Biochemist: The target is a bacterial ACT domain-containing protein, possibly just one domain of it: MYGRTISFTLLAPSLWAVLETIAKTTSTPDMTRYAFKTGDNSGVIIEIFADKEMAGSQLDILKAVQSLNEQAMAKVTVVEGYSV

The starting design is a 93-residue minibinder: SLPRLLRTNLRRLARARRDGDWDYARDVVRIVLVVIDTILLALNFELADARAAGDEEAARRPAREIRHYLRAQRRVRRAMRIIEEIRRILHNN

In silico complex, binder last:
Amino acid sequence: MYGRTISFTLLAPSLWAVLETIAKTTSTPDMTRYAFKTGDNSGVIIEIFADKEMAGSQLDILKAVQSLNEQAMAKVTVVEGYSV
Amino acid sequence: SLPRLLRTNLRRLARARRDGDWDYARDVVRIVLVVIDTILLALNFELADARAAGDEEAARRPAREIRHYLRAQRRVRRAMRIIEEIRRILHNN
């Protein structure tokens, strides 16, 4: 298994609607996704894939959050790795 | 809903520009663009699904709405360039 953890802080809570829409739109049976609110403007998204190649093809949430970061509307940290 | 969030922030953008609050206008216009991009993403998935199923009726609305939001995106991108230019001029004074 291969995992991706995306930690983020949003400029405004209303931007959660953006992430929710992307999560619903990009849902597939090939990936398990968990999303946690860690504060009104912060959260963690965990995505679990069969392997690294699958993770490399499933980038829609990551790109959306990184785009928000590039526009100074979010702060983002990404960590990826294999299961133990 | 994303269309409602878009309408709310377009009103905020118009107010910020009218009031000359260019820092706020820049923050709001960025939100507007993210919302439009997200609406377009969802519509493109809906259109692709309809076409893969051969459902021409289901494809009609998302195709029409994509053209509408692409036009809105172009208008907002122009507004963003104007807002950034105004901010640059005011910052250099």

How does it sit?

Structural biologist: All the structures and binding effects here are predicted, and none is measured. The binder mainly uses helix 2. Its Arg30 hydrogen-bonds to the backbone of target Gln71, and its Ile31 rests on target Met73. Binder Val34, Thr38, Leu41 and Phe45 follow a largely helical target surface that includes Val18, Thr21, Ile22, Thr25 and Leu68. From helix 1, binder Leu2 meets target Ala17, Val18 and Thr21.

Biochemist: The first round swaps binder Arg26 to Tyr, Asp27 to Ile and Phe45 to Lys. What happens?

Structural biologist: The calculation strongly favors the trio, which becomes the running best. Asp27 has no steady contact, whereas Ile27 grazes target Leu11, Gln71 and Met73. Position 26 makes no lasting contact either way, and Lys45 lies against target Thr25 as Phe did. Removing a charge beside nonpolar residues may help, but no swap is isolated.

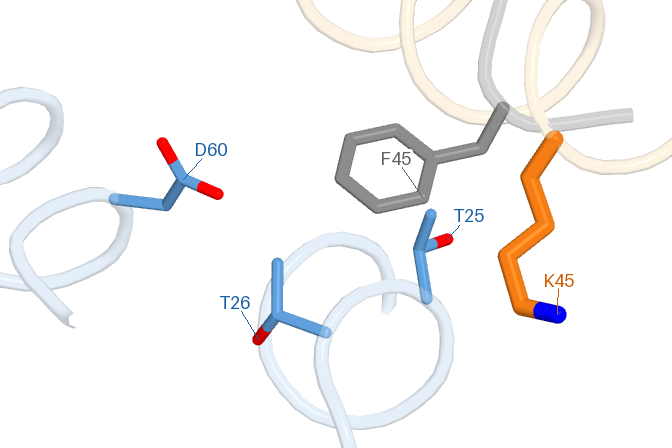
Binder Phe45 to Lys near target Thr25, Thr26 and Asp60, with the old side chain gray, the new one orange and target residues blue. The close-ups each come from a single predicted structure, whose polar contacts are dashed; a bond that most other predictions lack is treated as absent in the text.

Biochemist: What about Leu5 to His, Arg30 to Tyr and Leu41 to Ile in that binder?

Structural biologist: They are strongly disfavored. His5 adds a hydrogen bond to target Ser14, but Tyr30 loses the salt bridge that Arg30 makes with target Glu70 in the running best. Leu41 packs against target Ile22 and Thr25, while Ile41 only brushes the latter. These losses may outweigh the gains.

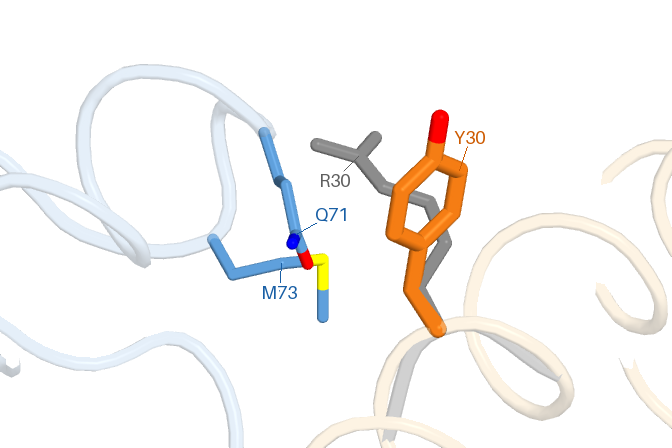
Binder Arg30 to Tyr near target Gln71 and Met73, with the old binder laid onto the new pose.

Biochemist: And Leu2 to Phe, Arg30 to Gln and Thr38 to Met?

Structural biologist: This set is heavily disfavored, and the binder cannot be placed reliably. Leu2 and Thr38 share target Val18 and Thr21, so enlarging both may crowd that patch.

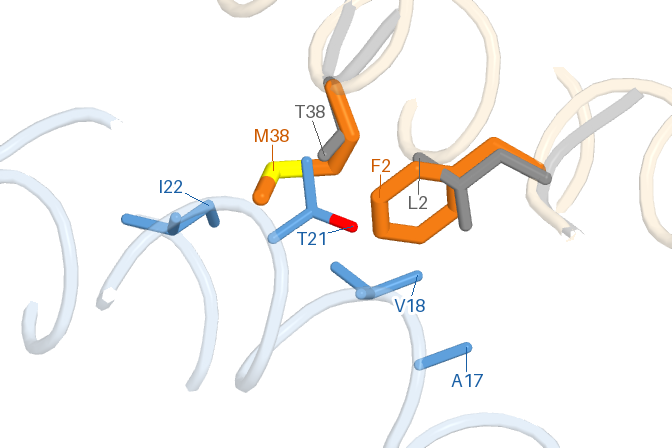
Binder Leu2 to Phe and Thr38 to Met, overlaid on the earlier pose, with target Ala17, Val18, Thr21 and Ile22.

Biochemist: How do Arg30 to Asn, Leu41 to Gln and Ala42 to Leu fare?

Structural biologist: The calculation strongly disfavors them and finds no dependable arrangement. Gln41 would bring a polar amide to target Ile22, and Leu42 adds bulk where Ala skims target Thr21 and Thr25. Either could matter, as could the swap at 30.

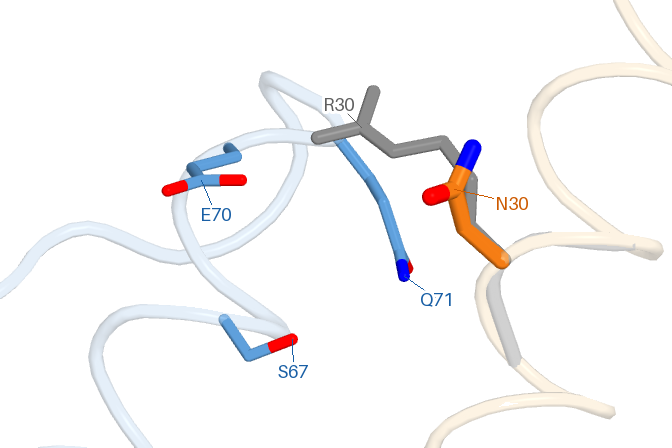
Binder Arg30 to Asn, overlaid on the earlier pose, with target Ser67, Glu70 and Gln71.

Biochemist: Next come Leu2 to Phe, Ile27 to Leu and Leu41 to Ile.

Structural biologist: Together they are disfavored by a wide margin, with the docking uncertain. All three stay hydrophobic, which suggests that shape matters at one or more of these sites.

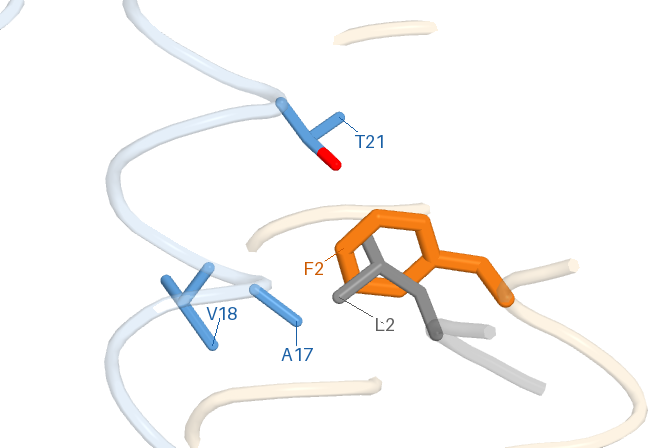
Binder Leu2 to Phe beside target Ala17, Val18 and Thr21.

Biochemist: What does Thr38 to Phe do alone?

Structural biologist: It is strongly disfavored, leaving no trustworthy pose. The small threonine nestles among target Val18, Thr21 and Ile22, where an aromatic ring probably has no room.

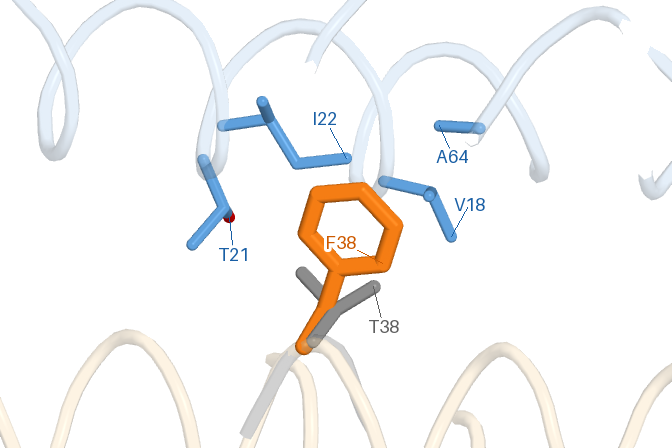
Binder Thr38 to Phe, overlaid on the earlier pose, with target Val18, Thr21, Ile22 and Ala64.

Biochemist: And Leu2 to His, Leu41 to Thr and Lys45 to Asn?

Structural biologist: The calculation disfavors this round sharply, and the new contacts cannot be read. Both leucines cover nonpolar target surface, at Val18 and Ile22 respectively, which more polar replacements would plausibly cover less well.

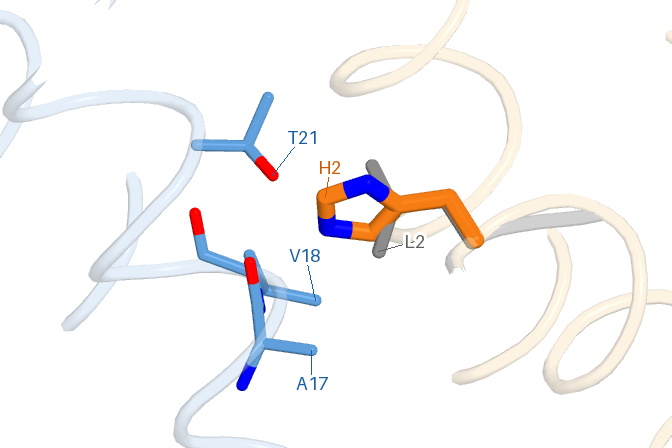
Binder Leu2 to His, overlaid on the earlier pose, with target Ala17, Val18 and Thr21.

Biochemist: What about Leu41 to Val by itself?

Structural biologist: That one swap is strongly disfavored, with no convincing placement of the binder. Valine is shorter and branches nearer the backbone, so it may fail to reach target Ile22 and Thr25. It also suits a helix less well than leucine.

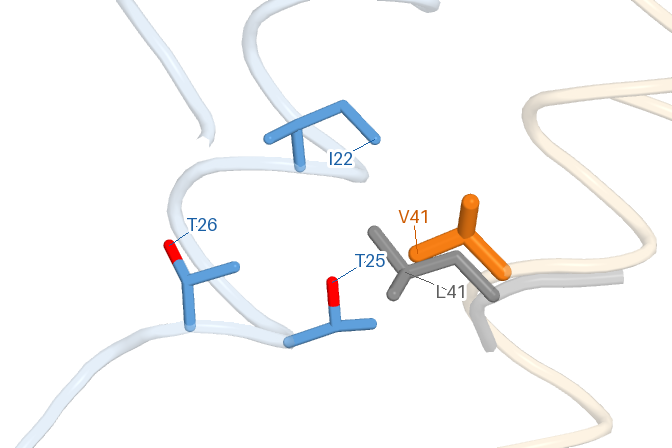
Binder Leu41 to Val beside target Ile22, Thr25 and Thr26.

Biochemist: How about Ile31 to Leu, Leu41 to Asn and Ala42 to Thr?

Structural biologist: These are heavily disfavored, and the pose is unresolved. Ile31 sits against target Leu11 in the running best, so reshaping it could contribute, although the previous round suggests that losing Leu41 may be enough.

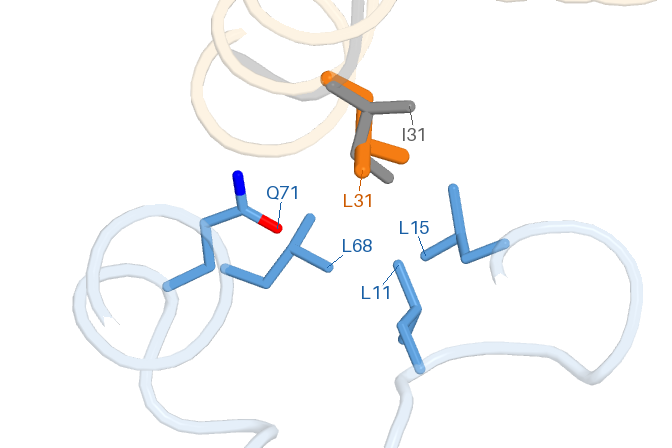
Binder Ile31 to Leu, overlaid on the earlier pose, with target Leu11, Leu15, Leu68 and Gln71.

Biochemist: And Ile27 to Ala, Leu41 to Thr and Lys45 to His?

Structural biologist: The calculation strongly disfavors them, again without a reliable complex. Ala27 shortens a side chain that only just reaches the target, and Thr41 shares valine's short, branched shape. Their effects cannot be separated from that of His45.

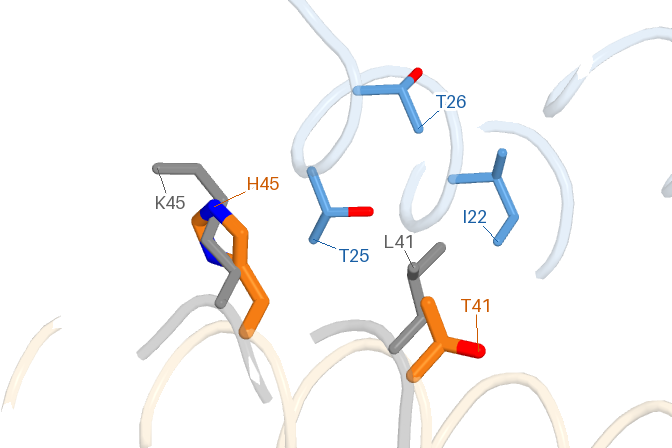
Binder Leu41 to Thr and Lys45 to His beside target Ile22, Thr25 and Thr26.

Biochemist: What comes of Leu5 to Met, Arg30 to Lys and Lys45 to Val?

Structural biologist: The combination is strongly disfavored. Binder position 5 shifts from target Ser14 to Leu15, and Val45 still meets target Thr25. Lys30 keeps the positive charge and touches target Gln71, yet forms no salt bridge with target Glu70. Which change costs most is unclear.

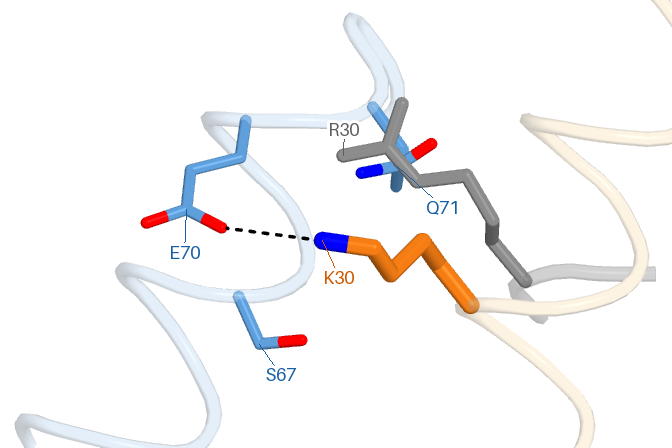
Binder Arg30 to Lys beside target Ser67, Glu70 and Gln71.

Biochemist: What about Arg30 to Gly?

Structural biologist: It is strongly favored by the calculation and joins the first three swaps in the running best. The salt bridge to target Glu70 disappears and Gly30 only grazes target Gln71, but binder Ile27 now packs against target Ala72. Removing the side chain may let helix 2 settle closer. The bridge is evidently dispensable here, so its loss alone is a doubtful explanation for earlier rounds.

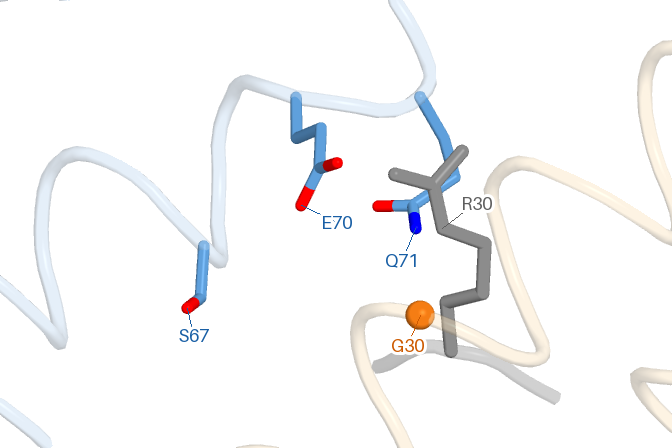
Binder Arg30 to Gly beside target Ser67, Glu70 and Gln71.

Biochemist: From there, how does Val34 to Tyr fare?

Structural biologist: The calculation heavily disfavors it and gives no credible pose. Val34 now lies against target Ser67 and Leu68, and the much larger tyrosine probably pushes the helices apart.

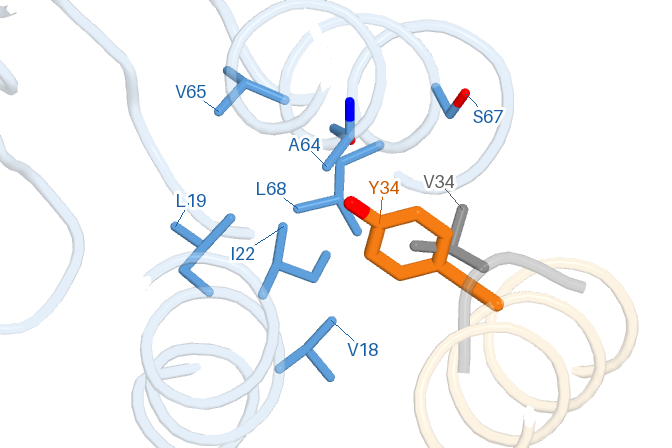
Binder Val34 to Tyr among target residues including Val18, Ile22, Ser67 and Leu68.

Biochemist: And Gly30 to Ser?

Structural biologist: It is disfavored, though less severely. Ser30 makes no steady contact, and binder Ile27 loses target Ala72. That fits the idea that even a small side chain hinders close approach.

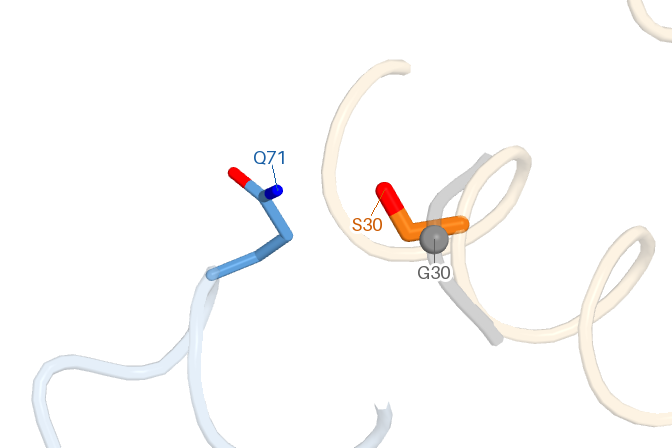
Binder Gly30 to Ser beside target Gln71.

Biochemist: What about Leu2 to Phe, Ile27 to Val and Ile31 to Asn?

Structural biologist: This round is strongly disfavored. Phe2 keeps leucine's partners, and Val27 retains target Gln71 and Ala72 while adding target Leu11. Asn31 hydrogen-bonds to the backbone of target Leu68 but gives up isoleucine's packing against target Leu11 and Leu15. That hydrophobic loss is a plausible cause, though it is not isolated.

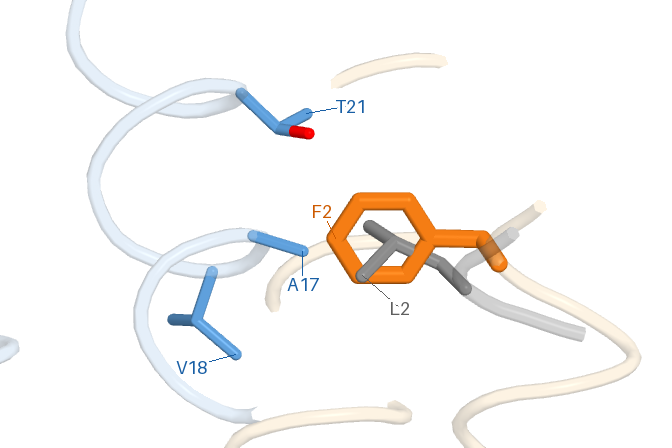
Binder Leu2 to Phe with target Ala17, Val18 and Thr21.

Biochemist: What does His68 to Arg do?

Structural biologist: The calculation is essentially indifferent, so the running best keeps histidine. This position is on binder helix 3, and neither side chain has steady contact with the target.

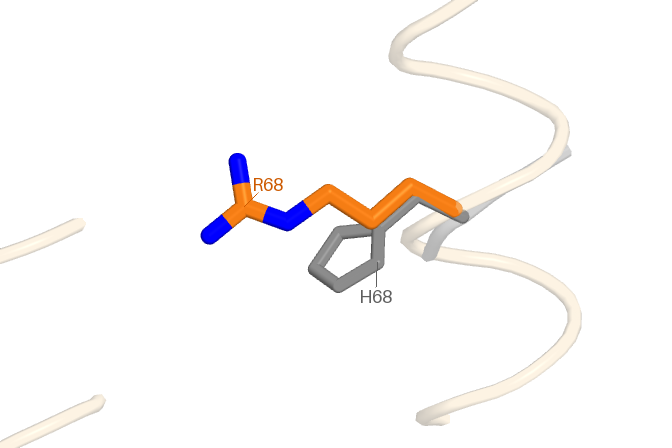
Binder His68 to Arg, with no target residue close enough to be drawn.

Biochemist: And Tyr26 to His?

Structural biologist: That swap is disfavored. Tyr26 leans on target Gln71 in the running best, and so does His26, so the contacts do not explain the difference. The larger ring may simply cover more surface.

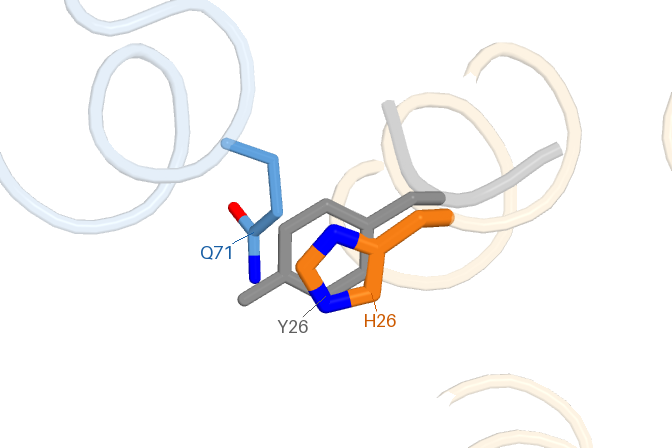
Binder Tyr26 to His beside target Gln71.

Biochemist: How about Ile31 to Met?

Structural biologist: The calculation disfavors it strongly. Both residues meet target Leu11 and Leu15, so no lost partner accounts for it. Perhaps the stiffer, branched isoleucine fills that space better than flexible methionine.

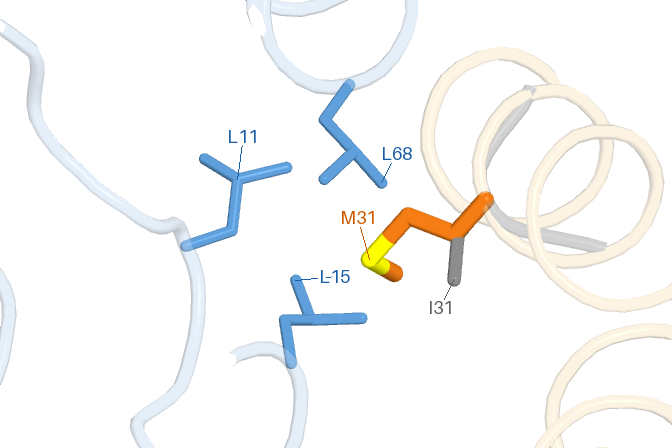
Binder Ile31 to Met beside target Leu11, Leu15 and Leu68.

Biochemist: And Gly30 to Leu?

Structural biologist: It is disfavored by a large margin. Leu30 reaches target Met73, but binder Tyr26, Ile27 and Ile31 lose target Gln71, Ala72 and Leu15, respectively. The added bulk seems to pry its neighbors away.

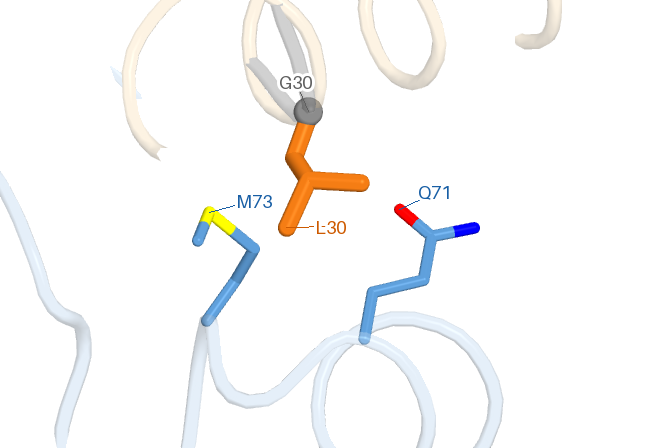
Binder Gly30 to Leu near target Gln71 and Met73, with the old binder laid onto the new pose.

Biochemist: Which design ranks best overall?

Structural biologist: The one carrying Arg26 to Tyr, Asp27 to Ile, Arg30 to Gly and Phe45 to Lys. It is strongly favored over the start, and its interface is confidently predicted. Its sequence is: SLPRLLRTNLRRLARARRDGDWDYAYIVVGIVLVVIDTILLALNKELADARAAGDEEAARRPAREIRHYLRAQRRVRRAMRIIEEIRRILHNN

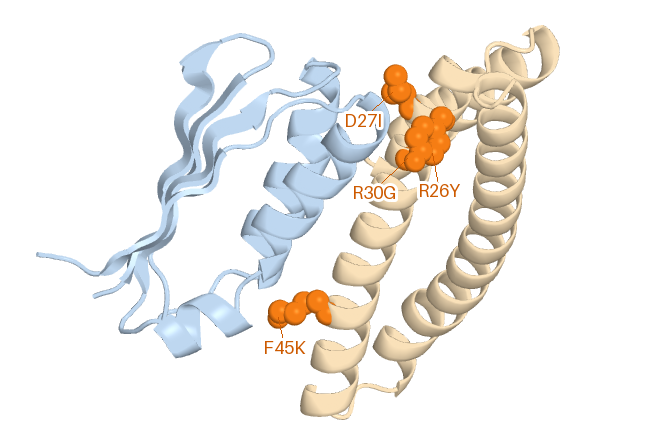
The whole final complex, with the target pale blue, the binder pale orange and side chains that differ from the start as orange spheres.

Biochemist: So what does this target want from a binder?

Structural biologist: The predictions favor a closely fitting, mostly nonpolar helical face. Binder Ile31 supplies a branched hydrophobe for target Leu11 and Leu15, and binder Leu41 supplies the reach for target Ile22 and Thr25. Between them, the binder does best with the compact Val34 and Thr38. Glycine is preferred at 30, apparently letting binder Tyr26 and Ile27 settle around target Gln71 and Ala72. Binder Leu2 covers target Ala17, Val18 and Thr21, and binder Lys45 meets target Thr25, though neither position is varied alone.

The predictions argue against aromatic rings at binder positions 34 and 38, a shorter side chain at 41, methionine at 31, histidine at 26 and added bulk at 30. In these models, an extra hydrogen bond or salt bridge is no sure gain when the surrounding packing suffers.